Side-chain swaps in a minibinder against a Penicillium RNase III domain

A phenylalanine, set on a helix among several leucines, is the most distinctive residue of this site on the RNase III domain-containing protein from Penicillium atrosanguineum. Arginines and an aspartate border this hydrophobic patch. All structures and binding effects here are computed estimates, untested by experiment.

Target sequence: MPCFLASEQIQVLEETLNYTFKDKALLSRVFEAASSTSTPEGNKRLALLGRSLLGFLRNLKSVEQDLAVVDMNSHFLRNSAAKRLATLGFTKSLQQFIRVNPASSLTDHVSDKLMALSMEALLAAVFLDCQRDLTITCEFATGLRIL

Starting binder, 73 residues: DDDDDDDDDEIDYLFGGDDDNDDTINFIRRAFRRAVRRRRRNRSEDNDREYQRQLAQVSWQLLQYRLQKYDAN

Modelled complex:
């Protein structure tokens, strides 16, 4: 099954994200935890890619905007990146779409770590789905306040 | 001083999760660390602009390498 999200969930997600995926299965993979039986690594490959994408976009923005040294040293986006990403994800209620291991159904809690990984994977998925367009990806990240 | 610790935290964030035996990742990580150390030694406006360009370049290299790895798998 290439997509575990129902059509209604995909619609809510895309409205929340202000982005419409061409590949809906890619959107589902963003929210697949490593403990899921469908993919042993879950979304970790996407998340690792998204982490480097975020780092590059952050540094590119600083160069292109010719930000003053004080602004760069203020590190207004440097607070714990995982904690900030998790807060953004929970504020958008994205935890409801995250697939966790059914066999360990003792808790449905989504950790800060898992939410942060999902947000990183989401950024990568948008980048891949829009045919690696850095402008579209940057606008997406800015709109969600990831940047 | 205290602001430099944020750059070290960014390095730990960006390079976390990679295979410790990956020579390309380790080369890029060292280049990032060298840029950070060079910035700490000289905080002029010209050096800070060069630092910004170096960070963008190194993070681009990391992104391209991880894209290559993603496409290969």
């Amino acid at each position: 099954m290439p997509c575990f999200l129902a059509s209604e969930q995909i619609q809510v997600l895309e409205e929340t994200l202000n982005y419409t995926f061409k590949d809906k299965a890619l959107l589902s993979r963003v929210f697949e935890a490593a403990s899921s039986t469908s993919t042993p690594e879950g979304n970790k490959r996407l998340a690792l890619l998204g982490r480097s994408l975020l780092g590059f976009l952050r540094n590119l923005k600083s160069v292109e905007q010719d930000l003053a040294v004080v602004d760069m040293n203020s590190h207004f986006l440097r607070n714990s990146a995982a904690k900030r990403l998790a807060t953004l994800g929970f504020t958008k209620s994205l935890q409801q779409f995250i697939r966790v291991n059914p066999a360990s159904s003792l808790t449905d809690h989504v950790s800060d770590k898992l939410m942060a990984l999902s947000m990183e994977a989401l950024l990568a998925a948008v980048f891949l789905d829009c045919q690696r367009d850095l402008t579209i990806t940057c606008e997406f990240a800015t709109g969600l306040r990831i940047l | 001083d205290d602001d430099d610790d944020d750059d070290d935290d960014e390095i730990d964030y960006l390079f976390g999760g990679d295979d410790d035996n990956d020579d390309t990742i380790n080369f890029i990580r060292r280049a990032f660390r060298r840029a950070v150390r060079r910035r700490r030694r000289n905080r002029s406006e010209d050096n800070d602009r060069e630092y910004q360009r170096q960070l963008a370049q190194v993070s681009w290299q990391l992104l391209q390498y991880r894209l290559q790895k993603y496409d290969a798998n």

That phenylalanine is target Phe56. The binder lays its third helix across it, while its first helix reaches target Arg51 and Arg78. Each variant is built on the current lead, initially the starting design, and compared with it. Swaps are always in the binder.

The first variant has phenylalanine in place of Trp60, tyrosine in place of Leu67 and glutamate in place of Tyr70, all in the third helix. Trp60 rests on target Phe56, Leu67 on target Leu49 and Phe127, and Tyr70 on target Arg45, Leu46, Leu49 and Leu128. Predicted affinity declines steeply. The binder shifts, with Glu70 forming salt bridges to target Arg29 and Arg45 and Tyr67 moving to target Leu128 and Arg132. The new charge pairs probably cannot repay the lost hydrophobic contact.

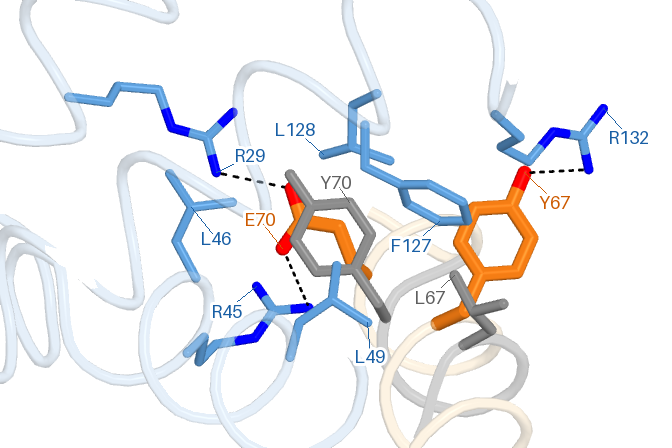
Glutamate in place of Tyr70 and tyrosine in place of Leu67 near target Arg45, Leu49 and Arg132, with old side chains gray, new ones orange and target residues blue. Each close-up shows one of several predicted models, with close polar atoms joined by dashes; the description keeps to bonds found in a majority of the models.

Next come phenylalanine in place of Tyr13, histidine in place of Ser59 and proline in place of Leu62. Tyr13, in the first helix, lies against target Arg51 and Ala81 and hydrogen-bonds to target Glu120. Ser59 touches target Phe56 and hydrogen-bonds to target Asn59, while Leu62 grazes target Ser52. Together these swaps severely compromise modeled affinity, and no reliable complex emerges. The missing hydroxyls or a proline within the third helix could be responsible.

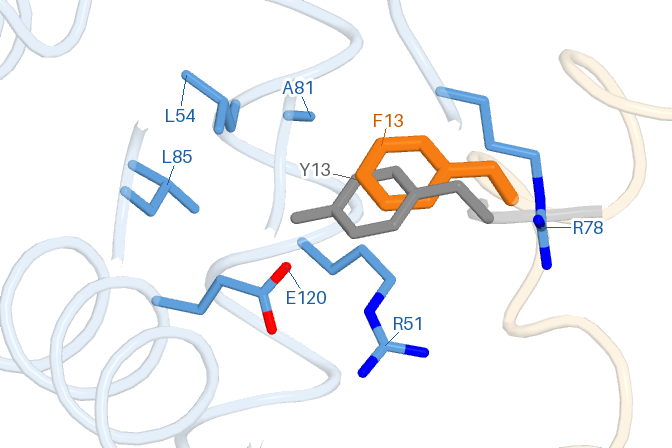
Phenylalanine in place of Tyr13, with target Arg51, Ala81 and Glu120.

Another variant puts threonine in place of Gln52, glutamate in place of Leu55 and lysine in place of Leu63. Gln52 hydrogen-bonds to the backbone of target Leu67, Leu55 skims target Asn59, and Leu63 sits on target Ser52, Leu53 and Phe56. The variant is predicted to bind far worse, and its placement is uncertain. Burying a lysine charge in the hydrophobic patch is one plausible cause.

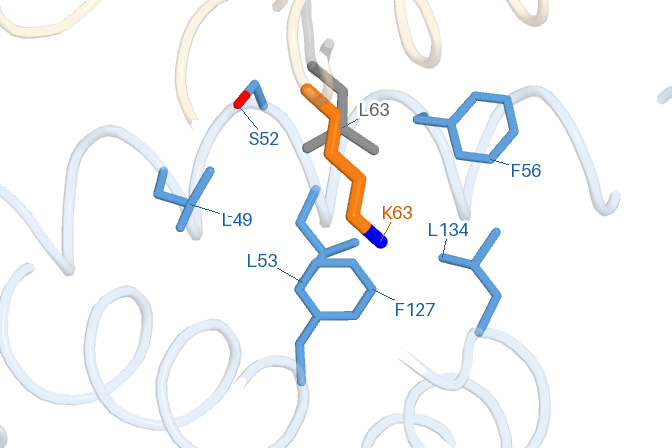
Lysine in place of Leu63, laid onto the earlier design's pose, with target Leu49, Leu53 and Phe56.

Methionine in place of Asp6 comes with alanine in place of Gly17 and phenylalanine in place of Arg53. Asp6 touches target His75 and pairs with target Arg78, whereas loop residue Gly17 and third-helix Arg53 hardly reach the target. Predicted binding strength persists, and the lead stays. Met6 and Ala17 find no stable partner, and Phe53 meets target Val63. The Asp6 salt bridge seems dispensable, unless that new contact offsets its loss.

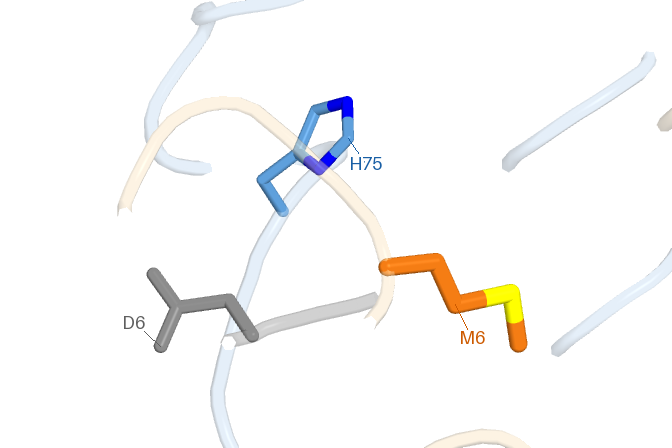
Methionine in place of Asp6, with target His75 and the old binder laid onto the new pose.

Glutamine in place of Asp3, which has no lasting contact, joins proline in place of Leu63 and phenylalanine in place of Leu67, both on the hydrophobic patch. The modeled interface binds much worse, with no dependable binding geometry. Proline lacks the backbone hydrogen a helix needs, so Pro63 may distort the main binding surface.

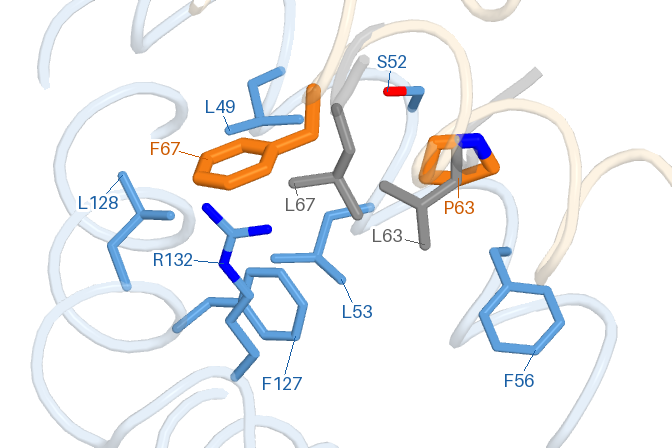
Proline in place of Leu63 and phenylalanine in place of Leu67, laid onto the earlier design's pose, with target Leu49, Phe56 and Phe127.

A further variant carries proline in place of Asp6, proline in place of Gly17 and methionine in place of Leu67. These remove the partner of target Arg78, a glycine skirting target Leu48 and Arg51, and the leucine between target Leu49 and Phe127. The combination is predicted to hinder binding. Pro6 keeps only target His75, and Met67 only target Phe127. Poorer coverage of the patch may contribute, as may a stiffened backbone.

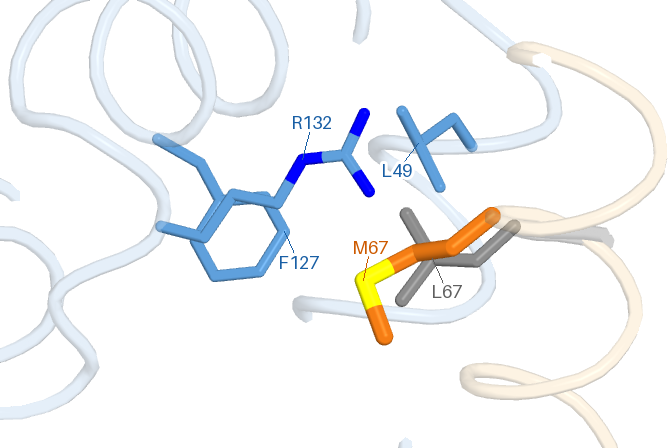
Methionine in place of Leu67, with target Leu49, Phe127 and Arg132.

Glutamine in place of Tyr13, the partner of target Glu120, is combined with threonine in place of Leu62 and aspartate in place of Asn73. The latter positions lightly touch target Ser52 and Arg45, respectively. Computed affinity falls far below the current lead's. The binder moves, and Gln13 loses target Ala81 and Glu120, although Asp73 gains a salt bridge to target Arg45. Tyrosine's ring and hydroxyl may together anchor the first helix.

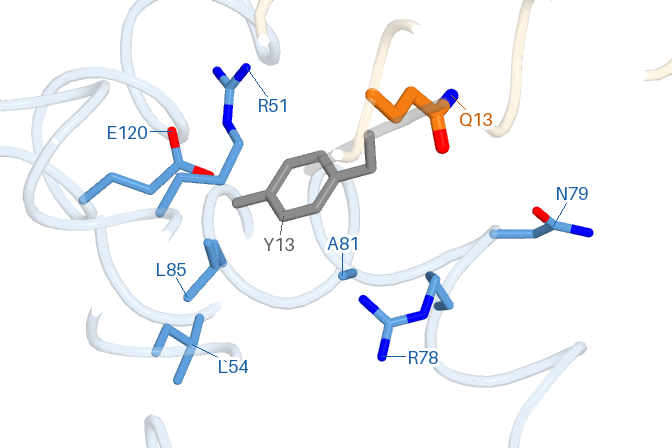
Glutamine in place of Tyr13, with target Arg51, Asn79, Ala81 and Glu120.

The next swaps are proline in place of Gly17, lysine in place of Gln52 and alanine in place of Leu62. Of the old residues, only Gln52 engages firmly, at target Leu67 and Met72. The set compromises predicted affinity. Lys52 keeps the backbone hydrogen bond and adds a salt bridge to target Asp66, so its contacts do not explain the drop. Binder Gly16 loses its hydrogen bond to target Arg51, and the neighboring proline may strain the loop.

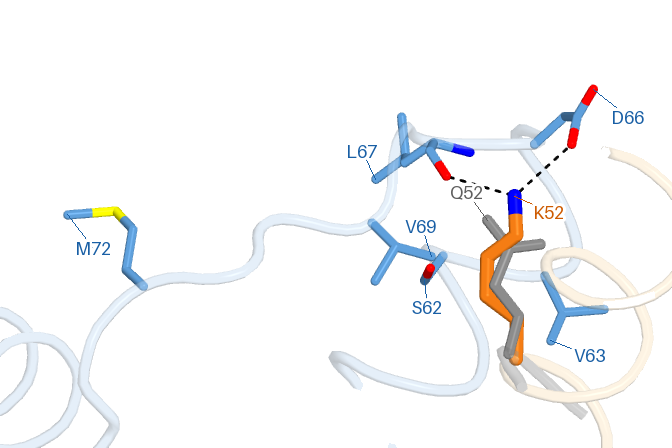
Lysine in place of Gln52, with target Ser62, Asp66, Leu67 and Val69.

Alanine in place of Asp9, which makes no steady contact, accompanies arginine in place of Gln52 and phenylalanine in place of Leu63. Gln52 again starts at target Leu67 and Met72, and Leu63 at target Ser52, Leu53 and Phe56. This variant is predicted to bind better and becomes the current lead, carrying all three swaps forward. Arg52 meets target Ser62 and pairs with target Asp66. Phe63 gives up target Phe56 but reaches target Leu49 and Phe127. The ring probably fills the patch more fully, though no swap is tested alone.

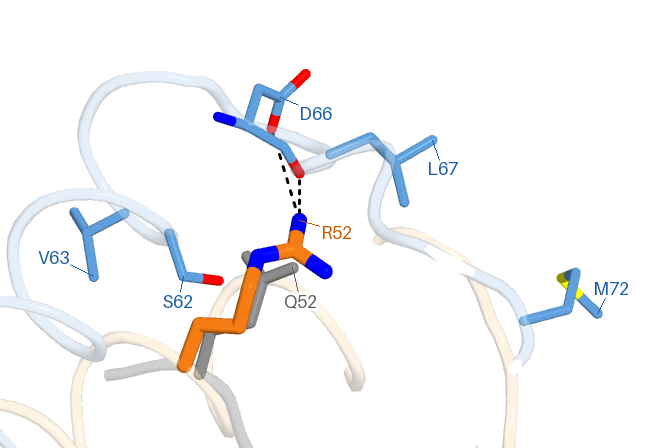
Arginine in place of Gln52, with target Ser62, Asp66 and Leu67.

The new lead receives serine in place of Glu10, tryptophan in place of Gly16 and isoleucine in place of Phe63. The first-helix pair only brush target Asn59 and Arg51, while Phe63 spans the patch. Predicted binding strength shrinks sharply. Trp16 finds target Leu117, but Ile63 lets go of target Leu49 and Phe127. A short, branched side chain may suit this position poorly.

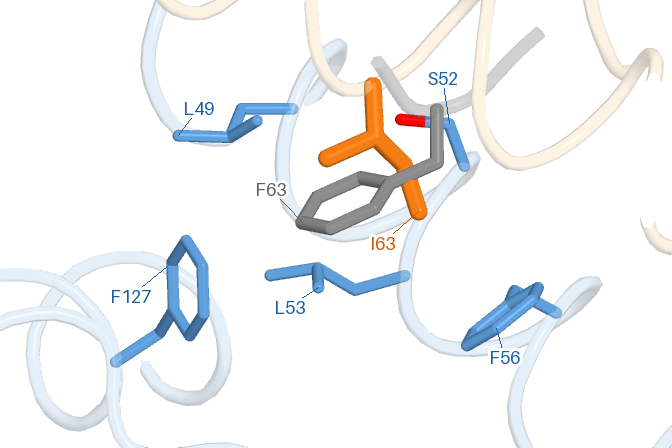
Isoleucine in place of Phe63, with target Leu49, Leu53, Phe56 and Phe127.

Lysine in place of Arg49, isoleucine in place of Ala56 and isoleucine in place of Tyr70 all alter the third helix. Arg49 pairs with target Asp66, Ala56 touches target Asn59, and Tyr70 covers target Arg45 and nearby leucines. The interface is expected to bind worse. Ile56 adds target Phe56, Leu60 and Val63, but Lys49 loses the salt bridge and Ile70 retains only target Arg45. Those losses apparently outweigh the gain.

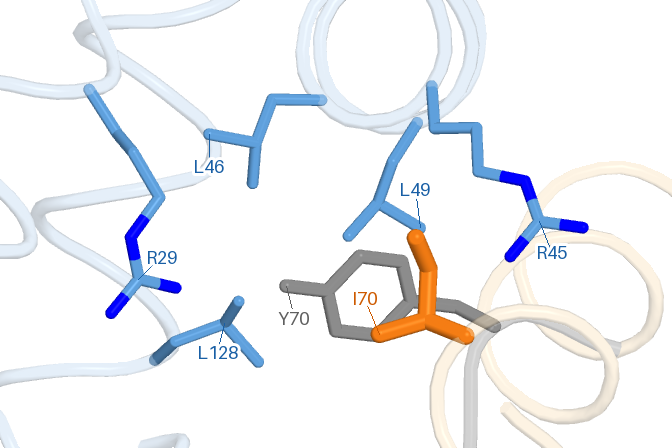
Isoleucine in place of Tyr70, with target Arg45, Leu46, Leu49 and Leu128.

Glutamate in place of the noncontacting Asp12 joins isoleucine in place of Phe63 and valine in place of Leu67, which share target Leu49 and Phe127. These swaps greatly hinder modeled binding. Ile63 keeps the ring's partners this time, while Val67 trades target Phe127 for Arg132, so the contacts explain the large drop only partly. Both side chains branch near the backbone, which tends to disfavor a helix.

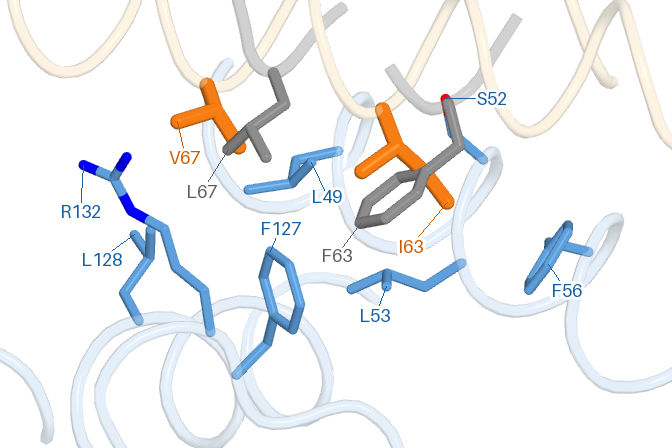
Isoleucine in place of Phe63 and valine in place of Leu67, with target Leu49, Phe127 and Arg132.

Glutamate in place of Gly17 comes with proline in place of Ser59 and lysine in place of Arg66. Gly17 skirts target Arg51, Ser59 hydrogen-bonds to target Asn59, and Arg66 leans on target Leu48. Predicted affinity shows a large decline. Pro59 stays on target Phe56 and Asn59 without the hydrogen bond, the binder shifts, and its Tyr13 loses the bond to target Glu120. A proline kink could misalign the binding helices.

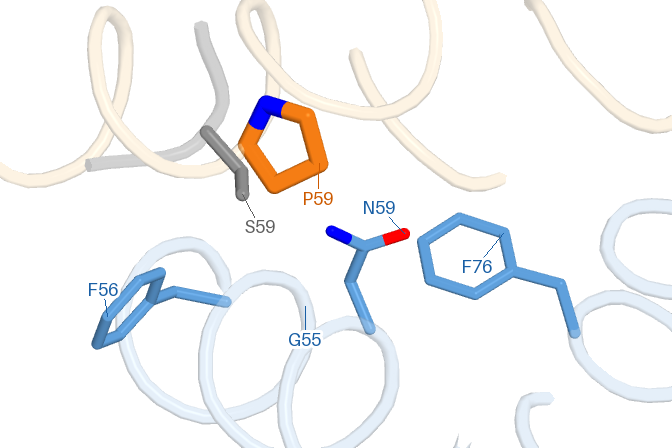
Proline in place of Ser59, with target Phe56 and Asn59.

Another set is serine in place of Gly16, arginine in place of Asn26 and glutamine in place of Asn73. Gly16 grazes target Arg51, Asn26 in the second helix has no steady partner, and terminal Asn73 grazes target Arg45. Modeled affinity is conserved, leaving the lead unchanged. Ser16 hydrogen-bonds to target Arg51 and Gln73 to target Arg45. Such peripheral bonds probably add little because water competes for them.

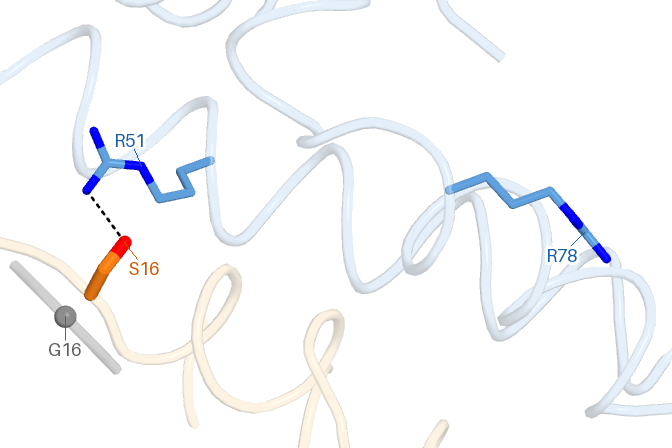
Serine in place of Gly16, with target Arg51 and Arg78.

Isoleucine in place of Leu14 is tried with arginine in place of Ala56 and tyrosine in place of Trp60. Leu14 skims target Arg51 and Gly55, Ala56 meets target Asn59, and Trp60 in this lead touches target Phe56 and Leu134. The variant is predicted to bind worse. Ile14 gains target Phe76, but Arg56 makes only glancing contacts and Tyr60 misses target Leu134. A smaller ring and a charge beside hydrophobic residues may both cost.

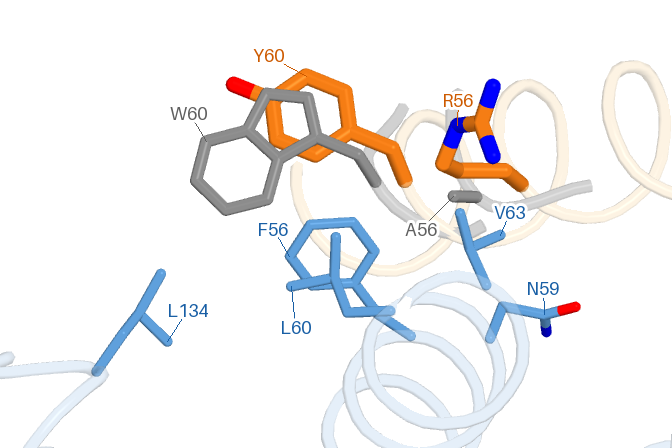
Arginine in place of Ala56 and tyrosine in place of Trp60, with target Phe56, Asn59 and Leu134.

Aromatic residues enter as tryptophan in place of Ala9, tyrosine in place of Asp19 and tyrosine in place of Leu62. Ala9 is free of the target, loop residue Asp19 touches target Leu48, and Leu62 touches target Ser52. Expected binding strength shrinks. Trp9 engages target His75 and Arg78 and Tyr62 keeps its partner, but Tyr19 disengages and binder Tyr13 slips off target Ala81. These mixed changes offer no clear explanation.

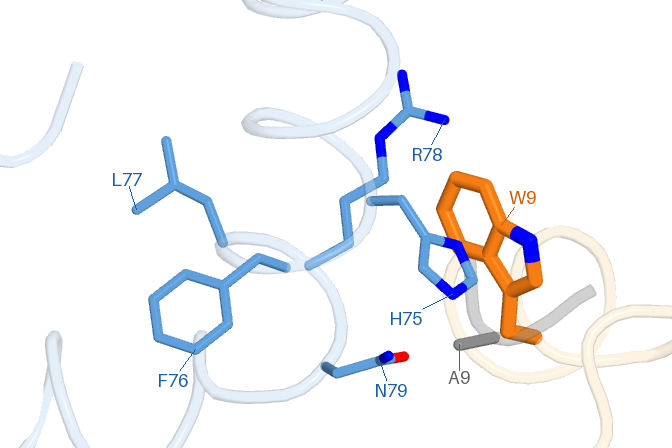
Tryptophan in place of Ala9, with target His75 and Arg78.

Glutamate in place of Ser59, phenylalanine in place of Arg66 and glutamate in place of Asp71 change the partners of target Asn59, Leu48 and Arg132, respectively. The modeled interface binds far worse. Glu71 preserves the salt bridge to target Arg132 and Phe66 adds target Leu49, but Glu59 lies against target Gly55 and Phe56 without serine's hydrogen bond. That spot probably has little room for a long, charged side chain.

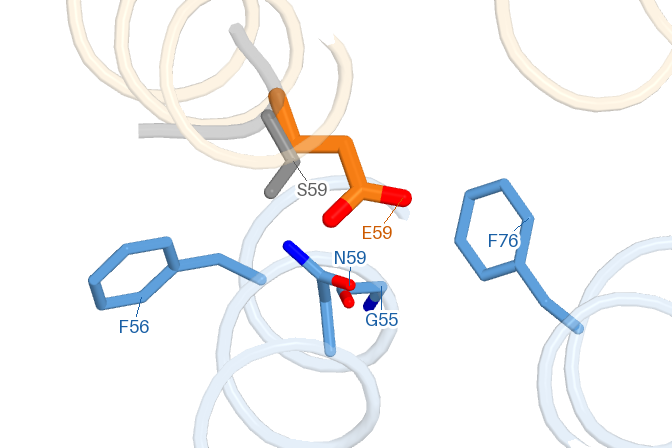
Glutamate in place of Ser59, with target Gly55, Phe56 and Asn59.

Threonine in place of the noncontacting Asp2 accompanies tyrosine in place of Arg52 and leucine in place of Phe63. Arg52 pairs with target Asp66, and Phe63 reaches target Leu49 and Phe127. The set is predicted to hinder binding. Tyr52 turns to target Leu67 and Asp71, binder Arg49 also loses target Asp66, and Leu63 returns to its original partners. This supports a role for Arg52, Phe63 or both, without separating them.

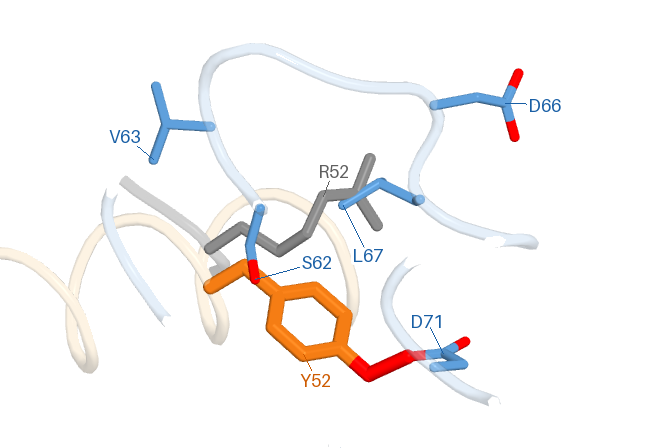
Tyrosine in place of Arg52, with target Asp66, Leu67 and Asp71.

The first helix receives glutamate in place of Asp3, leucine in place of Asp6 and methionine in place of Asp7. Only Asp6 has a steady contact, with target Phe76 in this lead. Predicted affinity improves, and the variant becomes the current lead. Leu6 settles against target Val70, Ser74, Leu77 and Arg78, Glu3 touches target Val70, and Met7 remains free. Binder Asp2 and Glu10 gain salt bridges to target Arg78 and Arg58, respectively. Leucine may secure a second hydrophobic spot that the earlier methionine did not reach, but its share of the gain is not isolated.

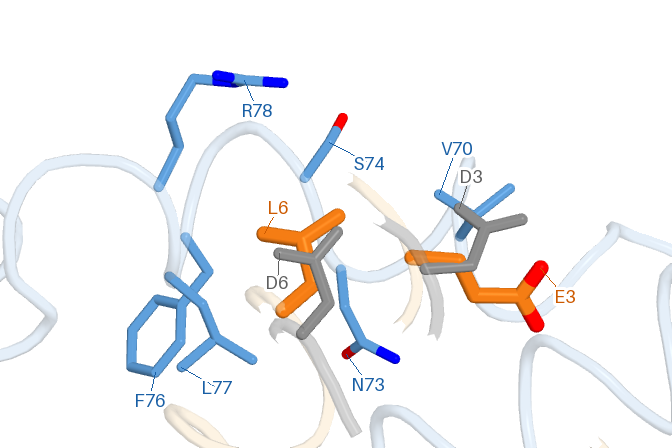
Leucine in place of Asp6 and glutamate in place of Asp3, with target Val70, Ser74, Leu77 and Arg78.

This variant is the best design overall, with a confidently modeled interface and better predicted binding than the start. It carries Glu3, Leu6, Met7, Ala9, Arg52 and Phe63.

Final binder: DDEDDLMDAEIDYLFGGDDDNDDTINFIRRAFRRAVRRRRRNRSEDNDREYRRQLAQVSWQLFQYRLQKYDAN

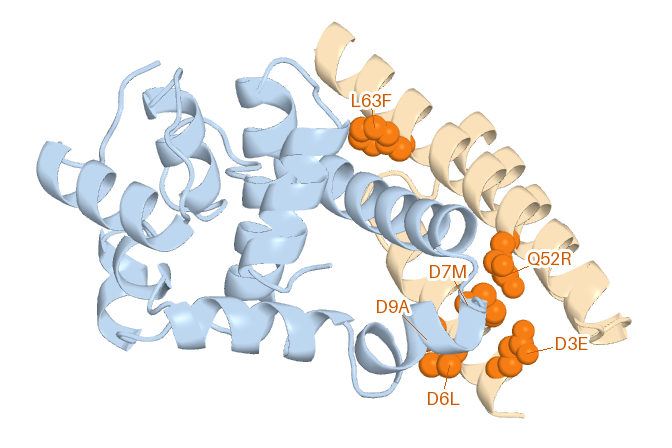
The final complex, with the target pale blue, the binder pale orange and side chains that differ from the start as orange spheres.

Because the swaps come in groups, the preferences at single positions are inferences. The predictions favor an unbroken third helix with large hydrophobic side chains over target Leu49, Leu53, Phe56 and Phe127: binder Trp60, Phe63 and Leu67, followed by Tyr70 against target Arg45 and its neighboring leucines. Binder position 59 appears to need a small hydrogen-bonding residue such as serine, facing target Asn59. In the first helix, the predictions favor Tyr13 reaching target Glu120 and Leu6 beside target Val70 and Leu77.

Around the rim, they favor complementary charge, with binder Arg49 and Arg52 at target Asp66, and binder Asp2, Glu10 and Asp71 at target Arg78, Arg58 and Arg132, respectively. They disfavor proline in the binding helices or at binder position 17, charge at binder positions 59, 63 and 70, and isoleucine or valine in the central positions 63 and 67. Extra polar contacts at the edge are not predicted to make up for lost hydrophobic packing.